# Designing a nanobody against a DUF6894 family protein

Target, a DUF6894 family protein from Lichenihabitans sp. Uapishka_5: MPFLFIHLRDSEYCARDEGAEFDTPEAALAFGVKGAVALASEEIGKGHQGTAIVVNIEQEDGTRLLTSAVAVSVSPLMAVESYDIILQ

Starting nanobody, numbered sequentially along the chain: QVQLQESGGGSVQAGGSLRLSCVASGSIRRLLRMDWYRQAPGKQRELVAGIHSDDSTIYGDFVKGRFTISRDNAKNTVYLQMDSLKPEDTAVYYCAAYRFTPSLRLIRYWGHGTQVTVSS

Co-folded model of the target and the binder:
Amino acid sequence: MPFLFIHLRDSEYCARDEGAEFDTPEAALAFGVKGAVALASEEIGKGHQGTAIVVNIEQEDGTRLLTSAVAVSVSPLMAVESYDIILQ
Amino acid sequence: QVQLQESGGGSVQAGGSLRLSCVASGSIRRLLRMDWYRQAPGKQRELVAGIHSDDSTIYGDFVKGRFTISRDNAKNTVYLQMDSLKPEDTAVYYCAAYRFTPSLRLIRYWGHGTQVTVSS
């Protein structure tokens, strides 16, 4: 059972964890992506317009096994167009 | 923060069964995984079992098949059913929980532990 590290980073933060055991690197990636989605949802809920978080799965020696990214944004185009249509 | 409280430990004869419970409280909405670890005298702490927020499970190689981890979300409680216990299972059993902080760091919280003693 591999012991893997989940590194999340964005434009402000880059953090390393203490690691944990996972069945596969893919299971570790799914775990990291779920965490990144939860964090991104909180930023949008605070009124931020967008965020992007990179998820990296590494071995203890720093070898990168998998990488993914979670990006969430709120588009202002929908609100402007919808308001005009409704008033007309 | 997160508070973890274990219970259900005790003494049992070899071949017996115990059910451990871990109740989570505090800021628990973002917990992604909860684990059971154990530490026997003279040994390092080792993973026994883990359960993810989607109910997928993970087991340490040495305990798969004898122990079962489960969860009751309504009670914010994780269980470890331990069957066919052996003297080698004698240890303090710890609950652990994982979440990411707003600064993108994975944090692991620990309970205080519950003693399990298996007699020959």

All structures and binding effects here are computed, not measured.

## 1. R33→S

Problem: What does R33→S in the nanobody's CDR1 do?

Solution: Predicted binding is much weaker, so the starting sequence remains the working design. R33 hydrogen-bonds to the backbone of target E21 and lies against target F31. The candidate has no reliable pose, but serine is probably too short for either job.

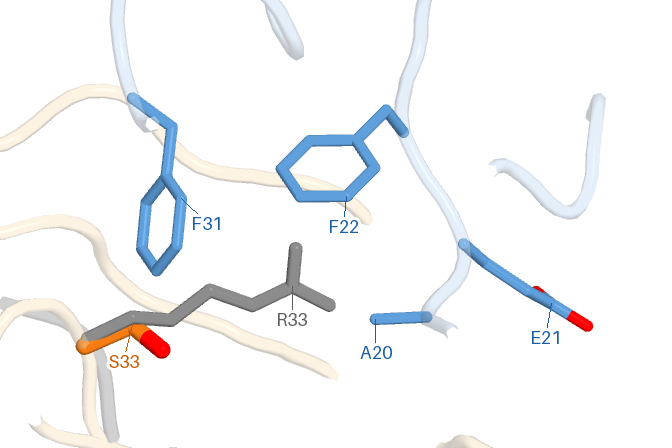
R33→S overlaid on the earlier pose near target E21 and F31, with the old side chain gray, the new one orange and target residues blue. Here and below, any dashes link polar atoms that lie close in one sampled model; the text counts only contacts that most of the models share.

## 2. R108→Y

Problem: How does R108→Y in CDR3 fare?

Solution: The calculation disfavors it, and it is dropped. R108 forms a salt bridge with target E18, which neutral tyrosine cannot replace. The candidate's binding geometry is uncertain.

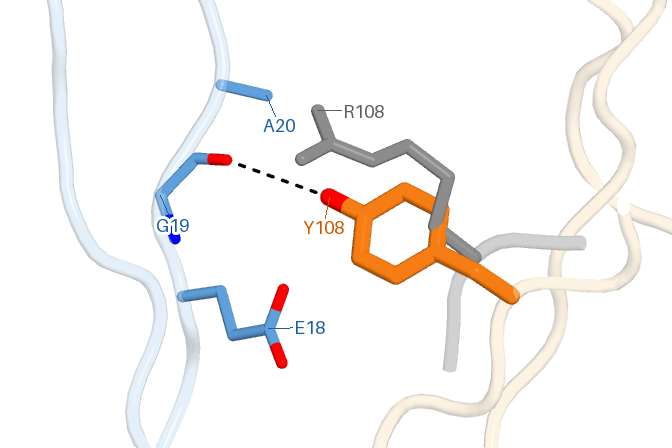
R108→Y beside target E18, G19 and A20.

## 3. Y59→K

Problem: What follows from Y59→K in CDR2?

Solution: Predicted affinity is essentially unchanged, and the working design stays. Both side chains only graze target M1, so there seems to be little to gain or lose.

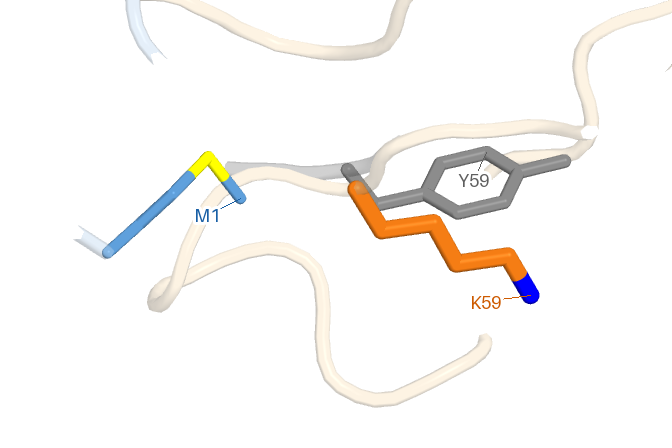
Y59→K beside target M1.

## 4. L32→Y

Problem: What is the effect of L32→Y in CDR1?

Solution: It is predicted to destabilize the complex and is not kept. L32 rests on the target helix at F31, K34 and G35. The candidate cannot be placed with confidence; tyrosine may be too bulky here.

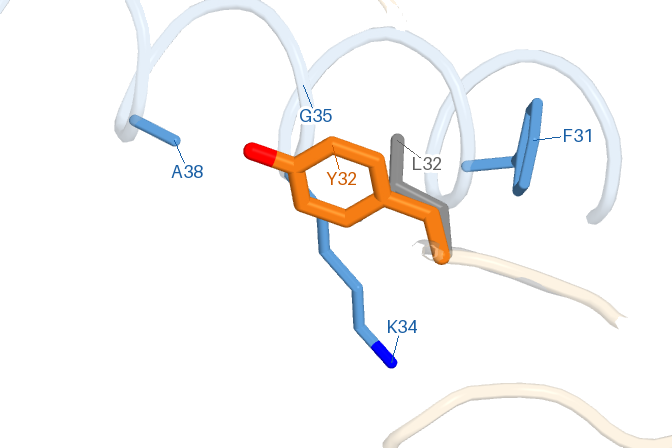
L32→Y near target F31, K34, G35 and A38.

## 5. D54→L

Problem: How does D54→L in CDR2 affect the complex?

Solution: The candidate is expected to be a weaker binder and is set aside. D54 touches target K34 and pairs with its positive charge. No dependable pose emerges with leucine, whose similar size presumably cannot make up for the missing charge.

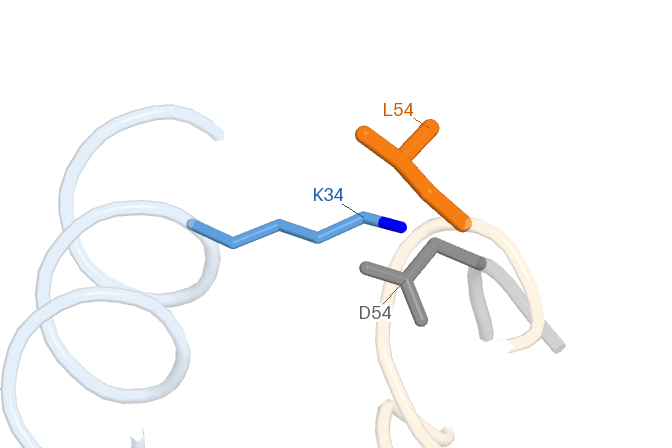
D54→L beside target K34.

## 6. S53→D

Problem: What happens with S53→D in CDR2?

Solution: Predicted affinity increases, and this becomes the working design. Serine hardly reaches target K34, whereas aspartate forms a salt bridge with it. An extra acid next to D54 likely explains the gain. Elsewhere, target L39 trades contact with binder F100 for binder R30, and the bridge from R108 to target E18 drops out.

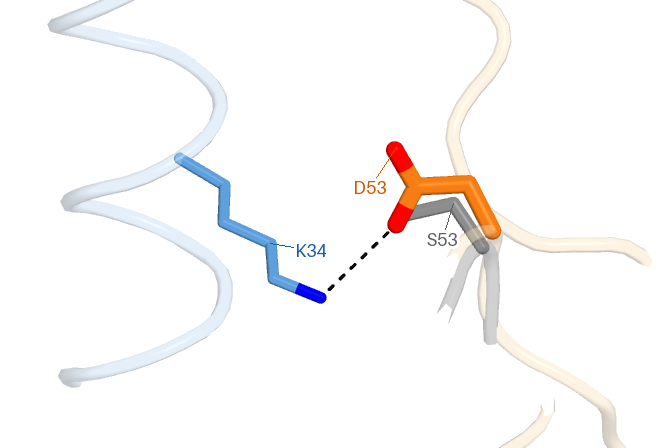
S53→D beside target K34.

## 7. Y98→V

Problem: What does Y98→V in CDR3 do?

Solution: Predicted binding is weaker, so Y98 stays. Tyrosine lies against target A20, while valine meets target F31 instead. Binder F100 gains target G32 and L39, and binder R30 loses L39. The new contacts apparently fail to compensate for the ring's coverage of the target loop.

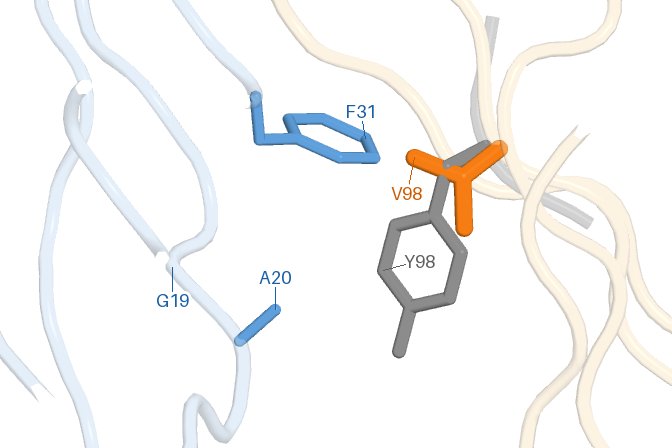
Y98→V near target G19, A20 and F31.

## 8. L106→R

Problem: How does L106→R in CDR3 compare?

Solution: The mutation is disfavored by the calculation and discarded. L106 sits against target D17 and F31. Arginine might seem a partner for that aspartate, but the candidate lacks a convincing pose. Its charge may be unwelcome beside the aromatic ring.

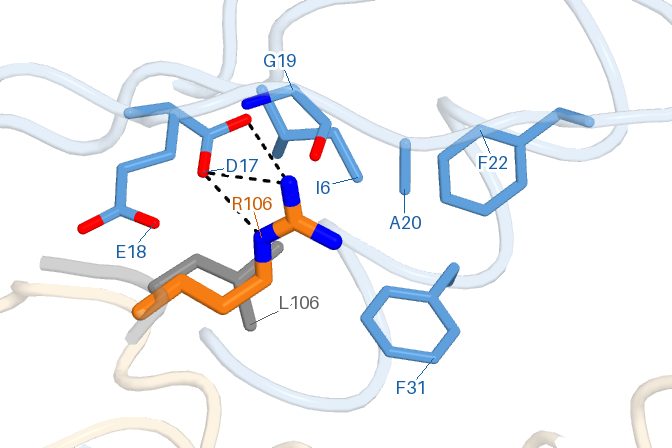
L106→R near target I6, D17 and F31.

## 9. L104→V

Problem: What comes of L104→V in CDR3?

Solution: Predicted affinity decreases sharply, and leucine is retained. L104 fits among target L8, R9, D10, Y13 and L39. The candidate's pose is unresolved, but valine, shorter and branched nearer the backbone, probably cannot fill this space.

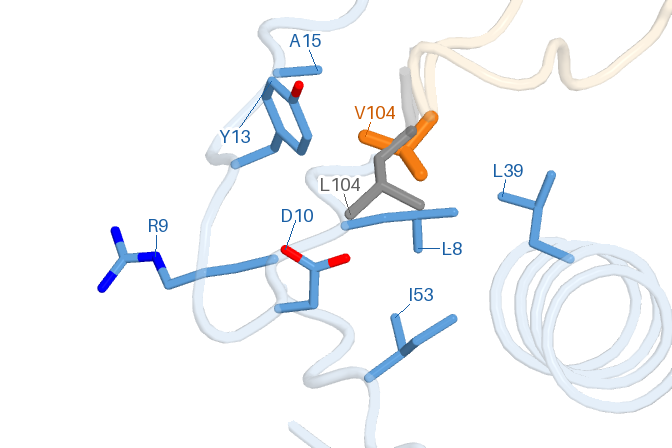
L104→V near target L8, R9, D10, Y13 and L39.

## 10. S103→T

Problem: What is the effect of S103→T in CDR3?

Solution: It is predicted to stabilize the complex and joins D53 in the working design. Both residues contact target Y13, and threonine's extra methyl may fit the ring more snugly. The contacts do not establish this: the only change is that binder I58 loses target F22.

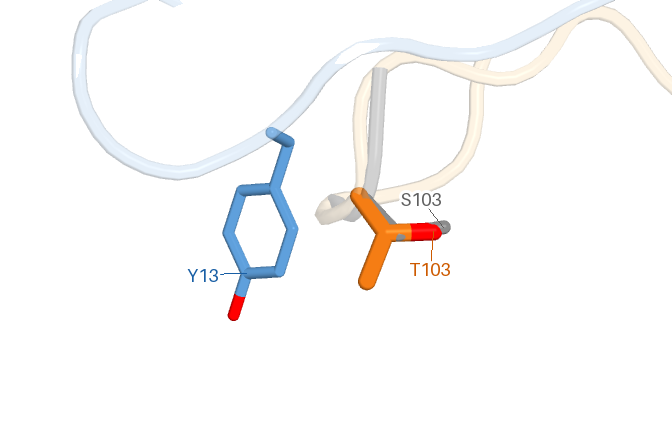
S103→T beside target Y13.

## 11. R105→Y

Problem: How does R105→Y in CDR3 fare?

Solution: The candidate is expected to be a much weaker binder and is rejected. R105 touches target A15 and hydrogen-bonds to the backbone of target R16. Tyrosine touches both residues without that bond, and binder R30 loses target L39. Surface contact seems a poor substitute for the hydrogen bond.

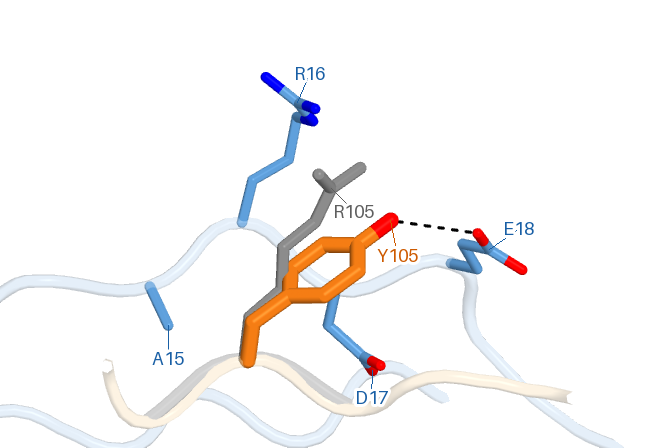
R105→Y near target A15, R16, D17 and E18.

## 12. R108→Q

Problem: What follows from R108→Q in CDR3?

Solution: Predicted affinity decreases, so R108 stays. Its intermittent salt bridge with target E18 is present in this comparison, whereas glutamine merely brushes target G19. Binder R30 also loses target L39, and binder L32 loses target K34. As with tyrosine, removing a positive charge near an acidic loop is the likely cost.

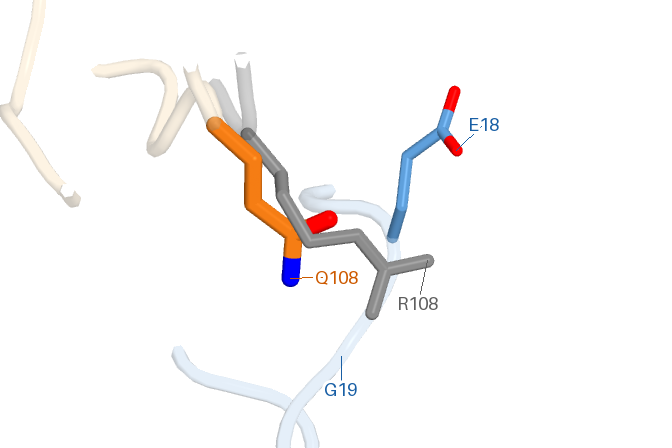
R108→Q beside target E18 and G19.

## 13. L32→R

Problem: What does L32→R in CDR1 do?

Solution: The calculation strongly disfavors it, and it is dropped. Leucine's contacts with target F31 and K34 give way to an uncertain pose. Arginine, like tyrosine, is larger and more polar, and it may also be repelled by K34.

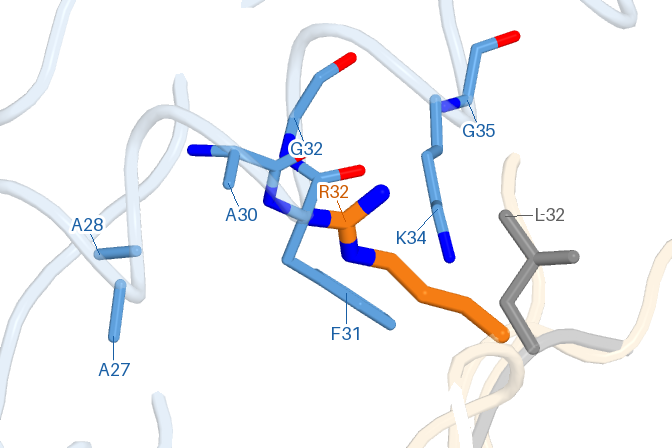
L32→R overlaid on the earlier pose near target F31, K34 and G35.

## 14. R33→P

Problem: What happens with R33→P in CDR1?

Solution: Predicted binding is far weaker, leaving the working design unchanged. No trustworthy pose is found. Like serine, proline probably cannot reproduce arginine's reach to target F31 and the target E21 backbone, and it may also strain the binder's own backbone.

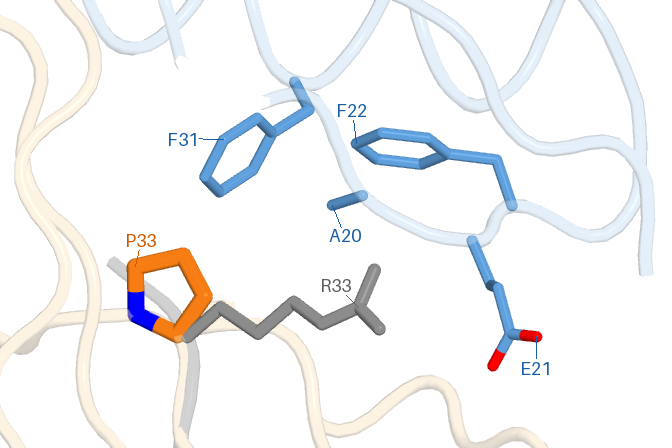
R33→P overlaid on the earlier pose near target E21, F22 and F31.

## 15. Y59→P

Problem: How does Y59→P in CDR2 affect the complex?

Solution: Predicted binding is stronger, and P59 enters the working design alongside D53 and T103. Tyrosine has no consistent target contact here, and proline only skims target M1. However, binder framework residue Y37 now touches and hydrogen-bonds to target E21. Since lysine made no difference, the benefit may come indirectly from proline's constrained backbone rather than from removing tyrosine.

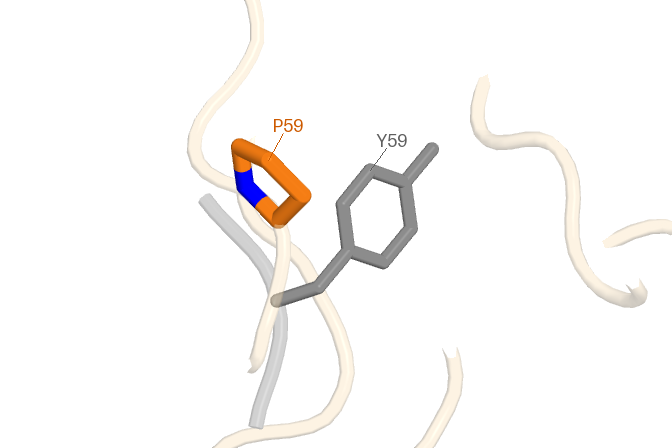
Y59→P, with no target residue close enough to draw.

## 16. F100→L

Problem: What comes of F100→L in CDR3?

Solution: It is predicted to destabilize the complex greatly and is not kept. F100 nestles among target L8, F31 and G35. Leucine keeps L8 and G35 and adds L39, but loses F31. Binder L32 shifts from target K34 to G35, and binder L106 gains target I6. The aromatic contact with F31 appears to matter more than these additions.

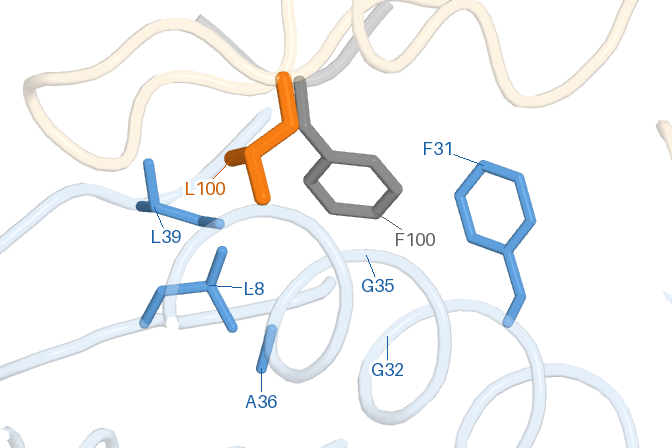
F100→L near target L8, F31, G35 and L39.

## 17. I58→Y

Problem: How does I58→Y in CDR2 compare?

Solution: The candidate is expected to be a weaker binder, so I58 remains. Either side chain contacts target M1, and binder R108 even gains a salt bridge with target E21. The contacts do not explain this result.

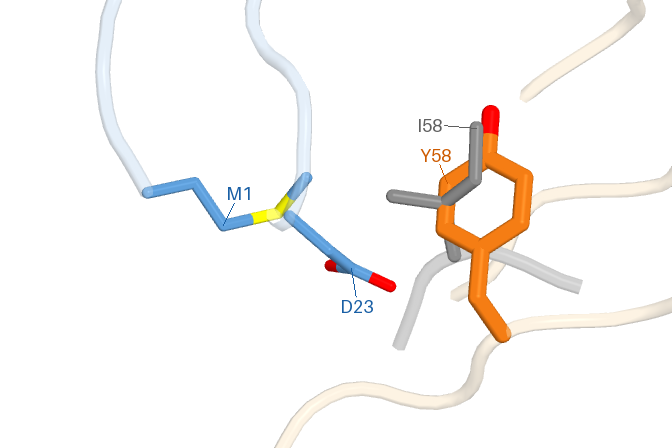
I58→Y near target M1 and D23.

## 18. T101→D

Problem: What is the effect of T101→D in CDR3?

Solution: Predicted affinity decreases, and threonine is retained. Both residues make only glancing contact with target L39, while binder Y37 loses its close fit against target E21. An added negative charge may suit this acidic target poorly, though the cause is unclear.

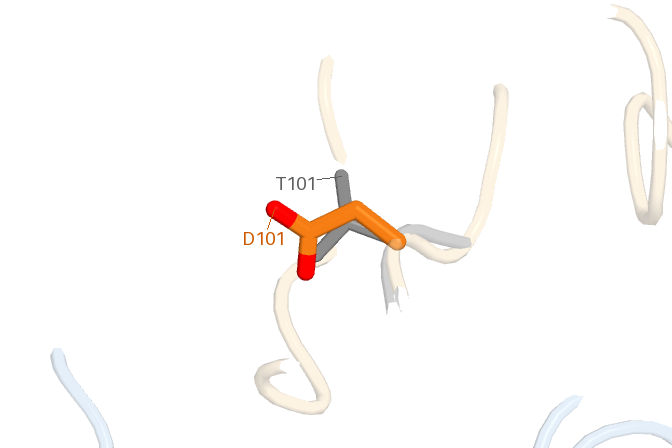
T101→D, with no target residue close enough to draw.

## 19. F100→R

Problem: What does F100→R in CDR3 do?

Solution: Predicted binding is much weaker, and F100 stays. The candidate has no well-defined pose. Arginine would remove the ring, as leucine does, and probably also bury a charge among nonpolar target L8, F31 and G35.

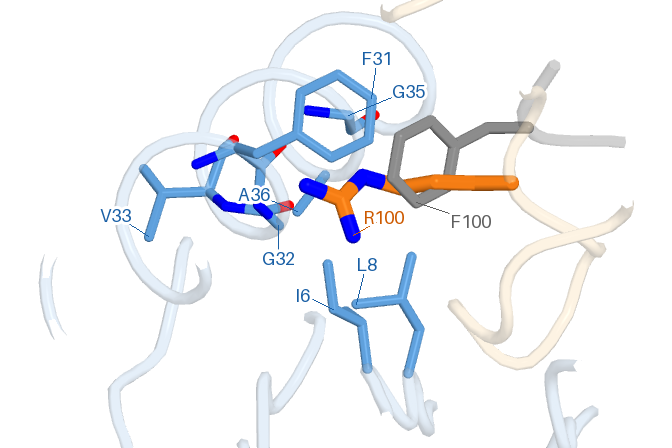
F100→R overlaid on the earlier pose near target I6, L8, F31 and G35.

## The resulting design

The best design carries S53→D, Y59→P and S103→T. Its predicted binding is much stronger than that of the starting nanobody, and its modelled interface is moderately confident.

Final sequence: QVQLQESGGGSVQAGGSLRLSCVASGSIRRLLRMDWYRQAPGKQRELVAGIHDDDSTIPGDFVKGRFTISRDNAKNTVYLQMDSLKPEDTAVYYCAAYRFTPTLRLIRYWGHGTQVTVSS

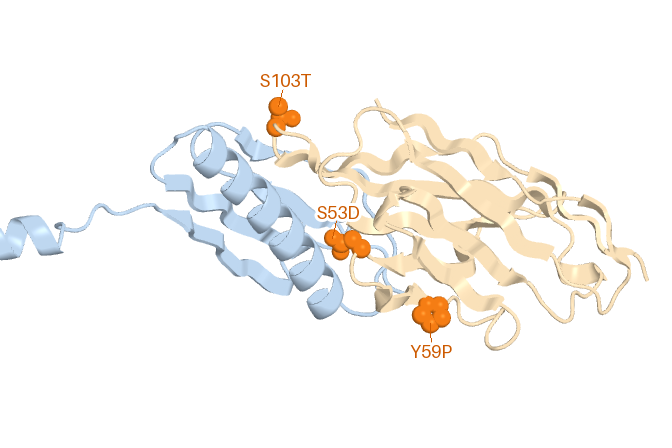
The final complex, with the target pale blue, the binder pale orange and the mutated side chains as orange spheres.

## What this target wants

The predictions favor a closely fitted nonpolar core around target L8 and F31: an aromatic ring at binder position 100, and leucines at 32, 104 and 106. Beside this core, they prefer binder Y98 against target A20 and binder T103 against target Y13.

Around the edge, they favor aspartates at binder 53 and 54 for target K34, arginines at 33 and 105 for the target backbone, and arginine at 108 near target E18, although that bridge is absent from the final model. Binder R29 and R30 pair with target E42 but are untested. Isoleucine is preferred to tyrosine at 58, and proline at 59 seems to help indirectly.

The calculations argue against shrinking the core side chains, placing arginine among them, enlarging L32, adding an acid at 101, or giving up the arginines and aspartates that reach polar partners on the target.